A surface crowded with aspartate and glutamate is an awkward thing to bind. Carboxylates are comfortable in water, and a partner that covers them has to repay the solvation they lose. The site here, on a bacterial protein annotated as a predicted nuclease of the RNase H fold (HicB family), mixes these acids with leucines and aromatic residues across helices, strands and loops.

The target sequence: MNSYLHYKDYIGSVVFSEDDEVFHGKVIGIKDLLSFEGDSVSALIEDFHDAIDEYLEYCNENGKKPEKPFKGSFNVRIQPDLHRAAALAASASGKTLNAFVEDAIRLNIINTEQQ

The starting binder, a nanobody of 119 residues: QLQLQESGPGLVKPSETLSLTCTVSGGDVSDSSYRWGWIRQPPGKGLEWIGHINGYGRASYEPSLENRVTISVDTSKNQFSLKLSSVTAADTAVYYCARYNRKGKLTHRGQGTLVTVSS

Predicted starting complex, target first:
Amino acid sequence: MNSYLHYKDYIGSVVFSEDDEVFHGKVIGIKDLLSFEGDSVSALIEDFHDAIDEYLEYCNENGKKPEKPFKGSFNVRIQPDLHRAAALAASASGKTLNAFVEDAIRLNIINTEQQ
Amino acid sequence: QLQLQESGPGLVKPSETLSLTCTVSGGDVSDSSYRWGWIRQPPGKGLEWIGHINGYGRASYEPSLENRVTISVDTSKNQFSLKLSSVTAADTAVYYCARYNRKGKLTHRGQGTLVTVSS
Repeated sequence: MNSYLHYKDYIGSVVFSEDDEVFHGKVIGIKDLLSFEGDSVSALIEDFHDAIDEYLEYCNENGKKPEKPFKGSFNVRIQPDLHRAAALAASASGKTLNAFVEDAIRLNIINTEQQ
Repeated sequence: QLQLQESGPGLVKPSETLSLTCTVSGGDVSDSSYRWGWIRQPPGKGLEWIGHINGYGRASYEPSLENRVTISVDTSKNQFSLKLSSVTAADTAVYYCARYNRKGKLTHRGQGTLVTVSS
């Protein structure tokens, strides 16, 4: 089970580096490369917050809209025949394509968690 | 696996501009969570912080050098650089490029390059 850090709608993943004797972290779900680190839980969390606050300040100062992770909308590229099959299956089930795909993703996540 | 390599002329004439480049491998100068900077050690003296710049281009400099120093980043070459203008013999030193974390802790340092200011 992995734990994640949360701050102002951003998510941070964490790994421990034995060689460096620190926790390293990365903000996930955005294109910009934001990292953070700490040699204790408290230091790691503080640096995570500082990384996000510094990023947001930079965006504000430069008129850039901050990237937000995991808004529930994302682009996928799949094979054309699979796209067609999914659209037809959704219709036959009385669902929108979005609903069909969301249900499929949910089921796949449940199956992964039960293994 | 992060490596920092200084390069540039080892001899600079008085009143001219000292120019050094640091090439980064095993890391990314565009990572906005780090600061990239320079320190120097004049002969017989301790280490002196010159300044650093983050991936957003925000620089901080030693106040006594601030009006002569520029640090910049070239993300296309994964490099950062130092320019120190109007040099005198007092600027003779071993110059090191360095990486700092957000809290200002030195995390990595290059091997250093001697720059001599002499006629």

Every structure and binding effect below was inferred by computation, not observed in an experiment. Residues are numbered sequentially along each chain, not by an antibody scheme. A script chose the replacements and built each mutant on the running best, initially the starting nanobody, which could not be placed reliably on the target.

The Y56I+R102E variant was predicted to bind less tightly than the running best. It lost an aromatic ring in CDR2 and reversed a positive charge in CDR3. A glutamate could be unwelcome near so many acids, but neither design had a trustworthy pose, and the effects of the two replacements could not be separated.

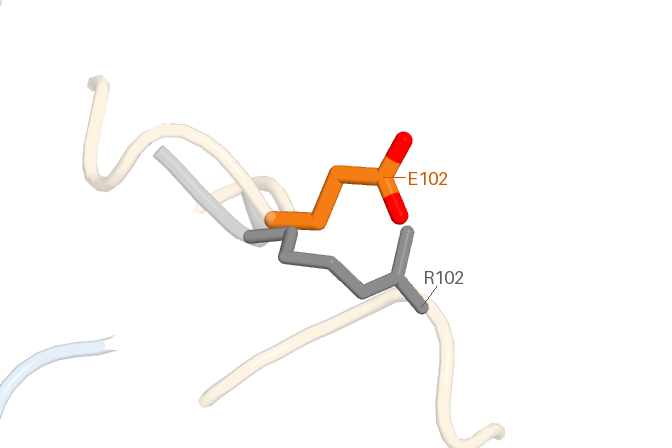
R102E, with the old binder laid onto the new pose, the old side chain gray and the new one orange; target residues, blue in close-ups, are too distant to appear. Each close-up shows one of several predicted models, with close polar atoms joined by dashes; the discussion ignores those that don't recur across predictions.

The complex between the target and the R102Q+K103W variant was computed to be weaker than the starting one. Neighbouring positive charges in CDR3 gave way to an amide and a bulky indole. That may have reduced attraction to the acidic target, though the binding geometry remained uncertain.

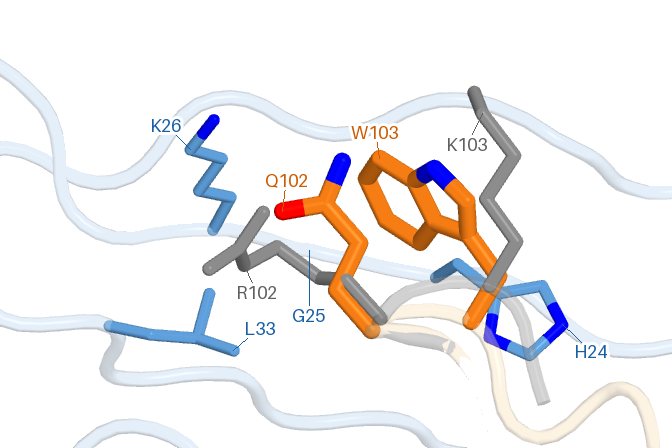
R102Q+K103W, with the old binder laid onto the new pose, beside target H24, G25, K26 and L33.

Following S33H+R58K, the modelled complex was about equally stable. This mutant put an imidazole in CDR1 and kept a positive charge in CDR2. No dependable pose emerged, and it was set aside.

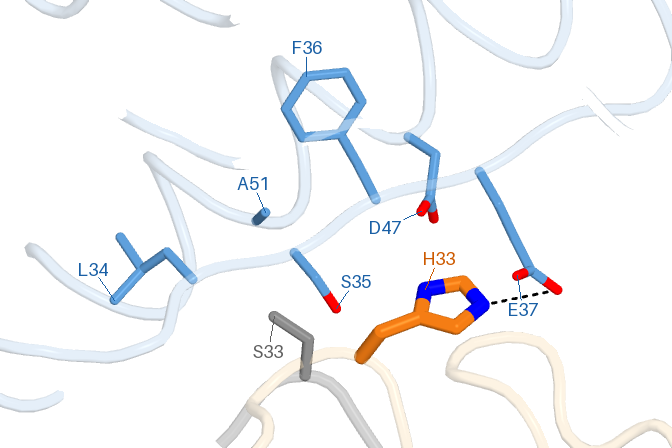
S33H with target L34, S35, F36, E37, D47 and A51.

The R102K variant was expected to bind less tightly than the running best. Lysine preserved the charge, so arginine's reach or its flat, hydrogen-bonding guanidinium may have mattered. There were no reliable contacts to test that idea against.

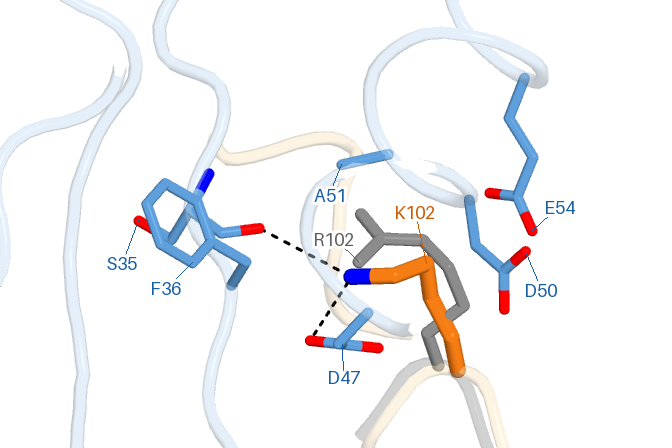
R102K with target S35, F36, D47, D50, A51 and E54.

The complex with the R58H variant was predicted to hold about as tightly as the starting one. Trading arginine for a mostly neutral histidine suggested that this CDR2 charge counted for little while the pose was unsettled. The starting nanobody stayed the running best.

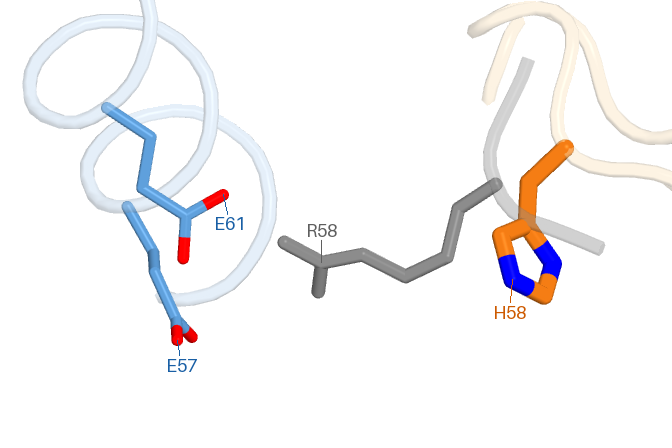
R58H with target E57 and E61.

Following D31R+S32T, the computed complex was more stable, and this mutant became the running best. A credible pose appeared, with CDR1 lying along the target where a loop enters a strand. Binder R31 rested against target S35. Binder T32 touched target L34 and hydrogen-bonded with target S35, drawing on the backbones of both chains. Exchanging an acid for a base plausibly suited the target's charge, and threonine's branched side chain favors an extended backbone, but neither replacement could be credited alone.

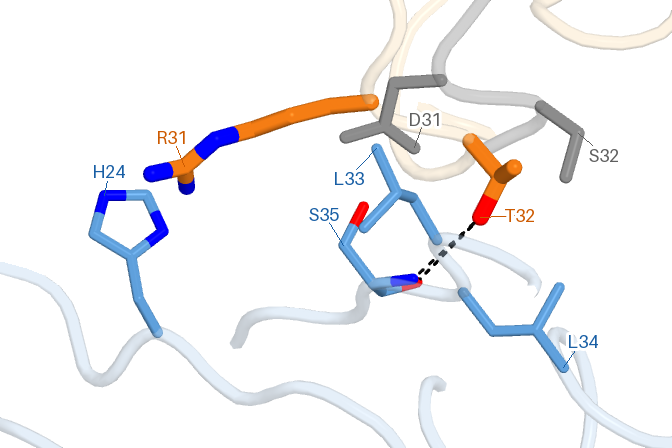
D31R+S32T with target H24, L33, L34 and S35.

The S33A variant was predicted to bind more tightly than the running best and was carried forward. Binder S33 had offered target S35 a side-chain hydrogen bond. Alanine gave that up while keeping the backbone bond and the packing against target S35 and F36. Perhaps the hydroxyl had cost more to remove from water than its bond returned. The gain came even though binder R31 now sat near the similarly charged target K26.

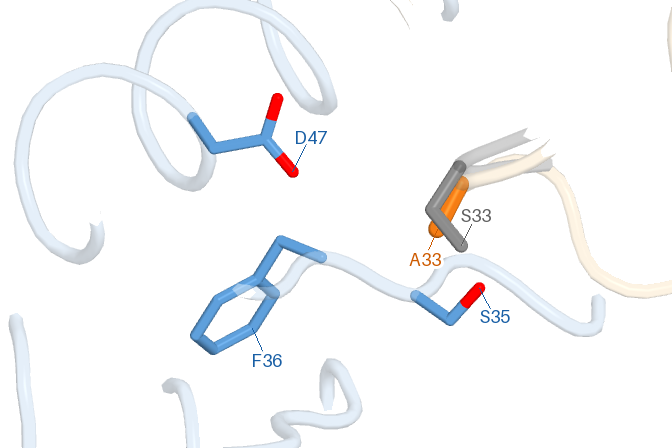
S33A with target S35, F36 and D47.

The complex between the target and the R31D+N101T variant was modelled as far weaker than the running best. Binder D31 escaped the repulsion from target K26, touched L33 and hydrogen-bonded to S35. However, binder T32 and A33 lost their backbone bonds to target S35, and T32 lost its backbone pairing with target L33. New contacts, including a salt bridge from binder R35 to target E54, apparently did not compensate. Position 101 only grazed target E37 in either form, making the disturbed CDR1 the likelier cause.

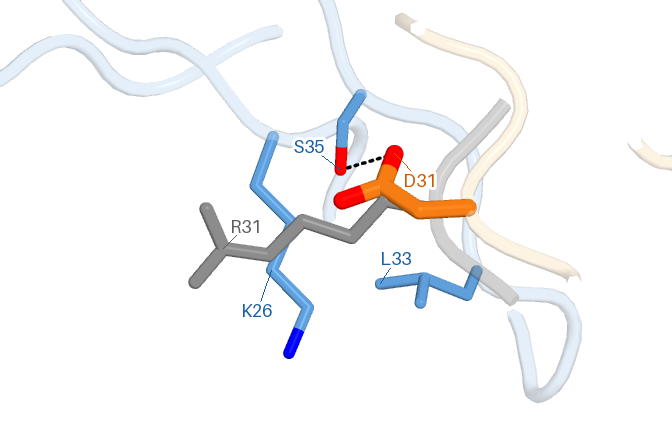
R31D with target K26, L33 and S35.

Following T32Q+Y56W, the predicted complex was far less stable. Binder Q32 still touched target L34 and bonded to S35 through its own backbone, but it lacked threonine's bonds to the backbone of target L33 and S35. In CDR2, tryptophan kept tyrosine's contacts with target Y55 and Y58 while exchanging E54 for L34. The salt bridge from binder R35 to target E54 appeared here too. Either the looser backbone pairing or the larger ring could have been responsible.

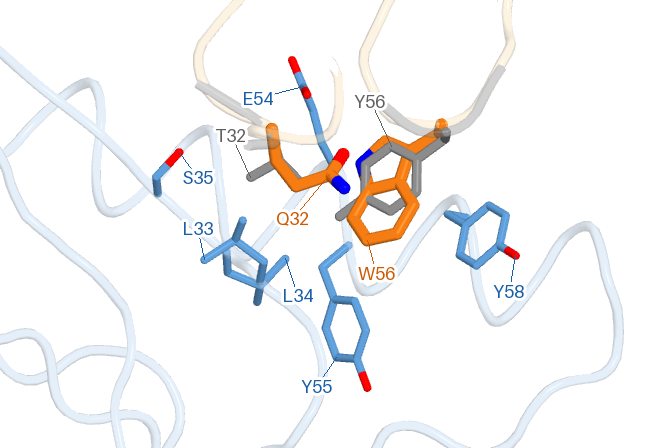
T32Q+Y56W with target L33, L34, S35, E54, Y55 and Y58.

The R31I variant was computed to bind less tightly than the running best. Arginine had leaned on target K26 and S35, whereas isoleucine merely brushed L33 and S35. Binder T32 again lost its backbone pairing with target L33, and binder R35 again reached target E54. Relieving the charge repulsion seemed to be worth less than keeping the neighbouring backbone aligned.

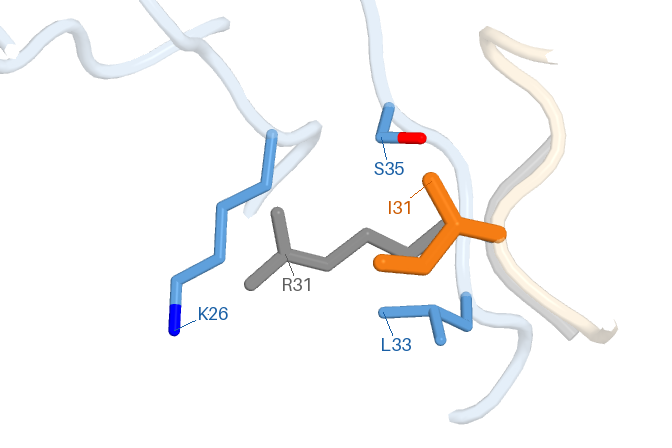
R31I with target K26, L33 and S35.

The complex with the G55A+R58K variant was predicted to be tighter, making this mutant the running best. Binder position 55 had no lasting target contact before or after, and K58 simply preserved arginine's salt bridge to target E61. The contacts did not explain the gain, although replacing a flexible glycine might have steadied CDR2.

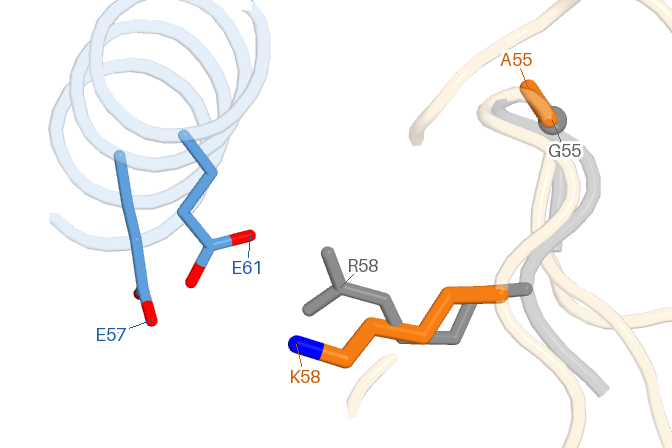
G55A+R58K with target E57 and E61.

Following Y56S, the modelled complex was far less stable. Binder Y56 had lain against E54, Y55 and Y58 on a target helix, and with serine the nanobody could no longer be placed with confidence. Both side chains carry a hydroxyl, so this single replacement pointed to the aromatic ring as an anchor.

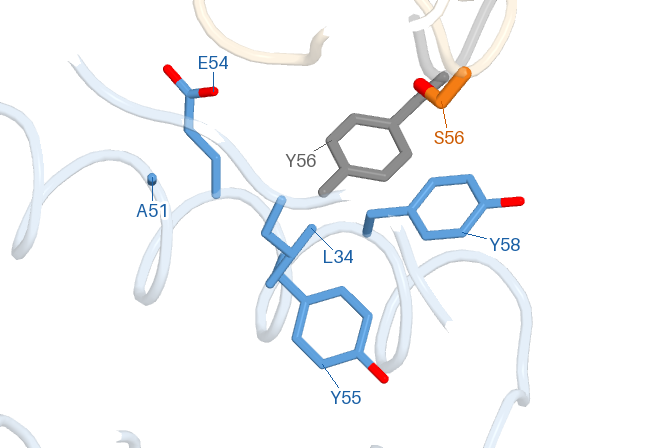
Y56S with target L34, A51, E54, Y55 and Y58.

The N101T variant was expected to bind about as tightly as the running best and was not kept. Asparagine had made no persistent contact, and threonine only skimmed target E37. This indifference strengthened the suspicion that R31D had caused the earlier loss with R31D+N101T.

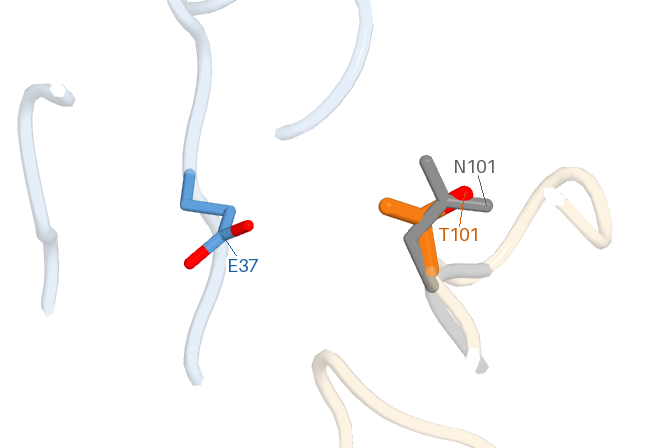
N101T with target E37.

The complex between the target and the A33N variant was computed to be weaker than the running best. Asparagine kept alanine's backbone bond to target S35 and its packing against S35 and F36, and added a side-chain hydrogen bond to S35. Serine had made such a bond and had also trailed alanine, so a polar group here probably did not repay its lost hydration.

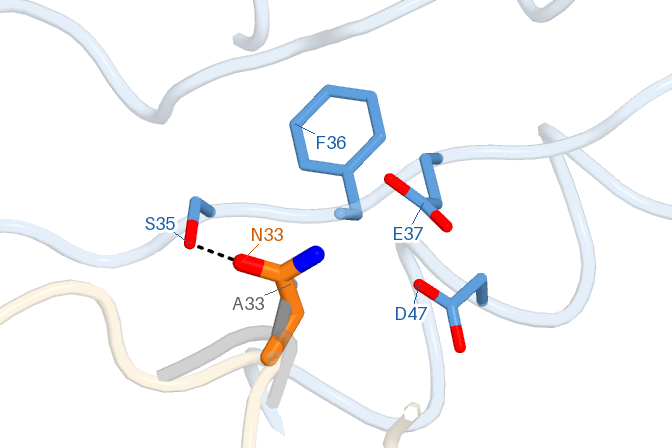
A33N with target S35, F36, E37 and D47.

Following R31N+Y34F, the predicted complex was less stable. Binder F34 stayed against target E37 but lacked tyrosine's hydrogen bond to it. Binder R31 had by now been only lightly touching target L33 and S35, and asparagine retained just the S35 contact. Next door, binder T32 lost its backbone bonds to target L33 and S35 and its packing against L34. A new salt bridge from binder K58 to target E57 did not rescue the mutant, and either replacement could have contributed.

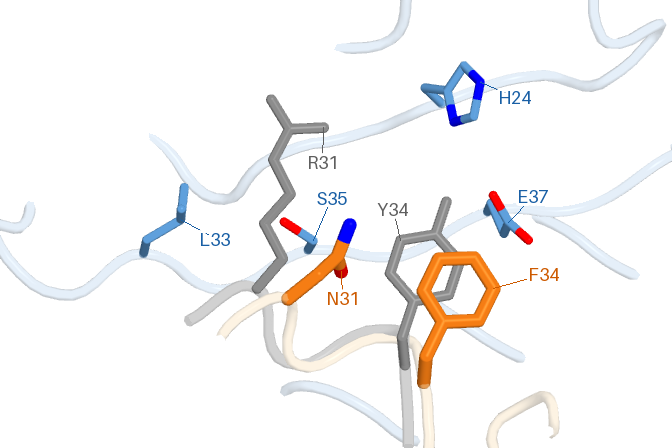
R31N+Y34F with target H24, L33, S35 and E37.

The Y34A variant was predicted to bind more tightly than the running best and was kept. Alanine gave up both the hydrogen bond and the packing with target E37, but binder R99 in CDR3 formed a salt bridge to that glutamate, and binder R31 settled against target L33. Removing the ring may have opened the way for a charged partner. It also suggested that the missing hydroxyl had not been the main trouble with R31N+Y34F.

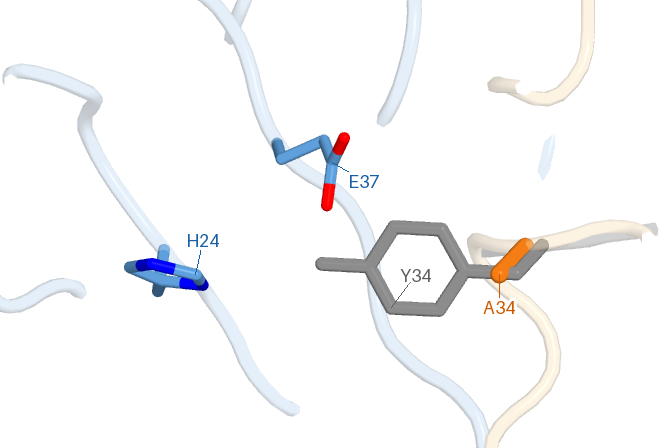
Y34A with target H24 and E37.

The overall best design carried D31R+S32T+S33A+Y34A+G55A+R58K. It was predicted to bind far better than the start, with moderate confidence in the modelled interface.

Its sequence: QLQLQESGPGLVKPSETLSLTCTVSGGDVSRTAARWGWIRQPPGKGLEWIGHINAYGKASYEPSLENRVTISVDTSKNQFSLKLSSVTAADTAVYYCARYNRKGKLTHRGQGTLVTVSS

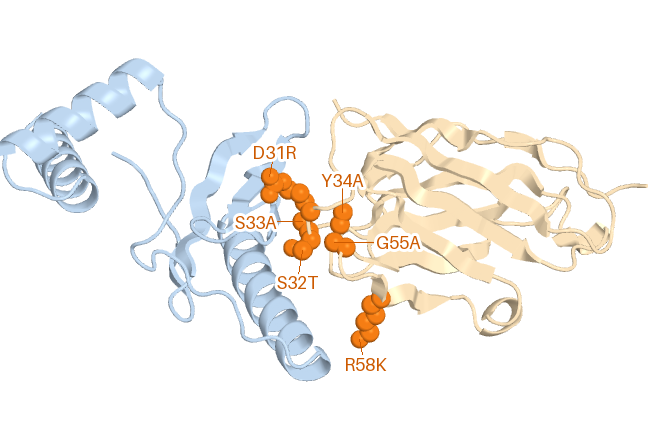
The whole final complex, with the target pale blue, the binder pale orange and the side chains that differ from the start as orange spheres.

The predictions favored a binder whose CDR1 backbone hydrogen-bonded along the target from L33 to S35. Among the residues tried, that meant arginine at binder position 31, despite the nearby target K26, threonine at 32, and a small nonpolar alanine at 33. Alanine was also preferred at 34, where it appeared to leave target E37 available to binder R99. In CDR2, the aromatic Y56 covered the helical patch of target E54, Y55 and Y58, while binder N54 hydrogen-bonded to target E54.

The predictions also favored positive charge in CDR3. Binder R102 formed salt bridges with target D47 and E54 and reached the backbone of target S35, a combination that may explain why lysine had fallen short there. Binder K103 paired with target E46 and D50. The changes to avoid, by these predictions, were shrinking Y56 to serine, replacing R102, and trading the CDR1 backbone pairing for extra side-chain hydrogen bonds or salt bridges.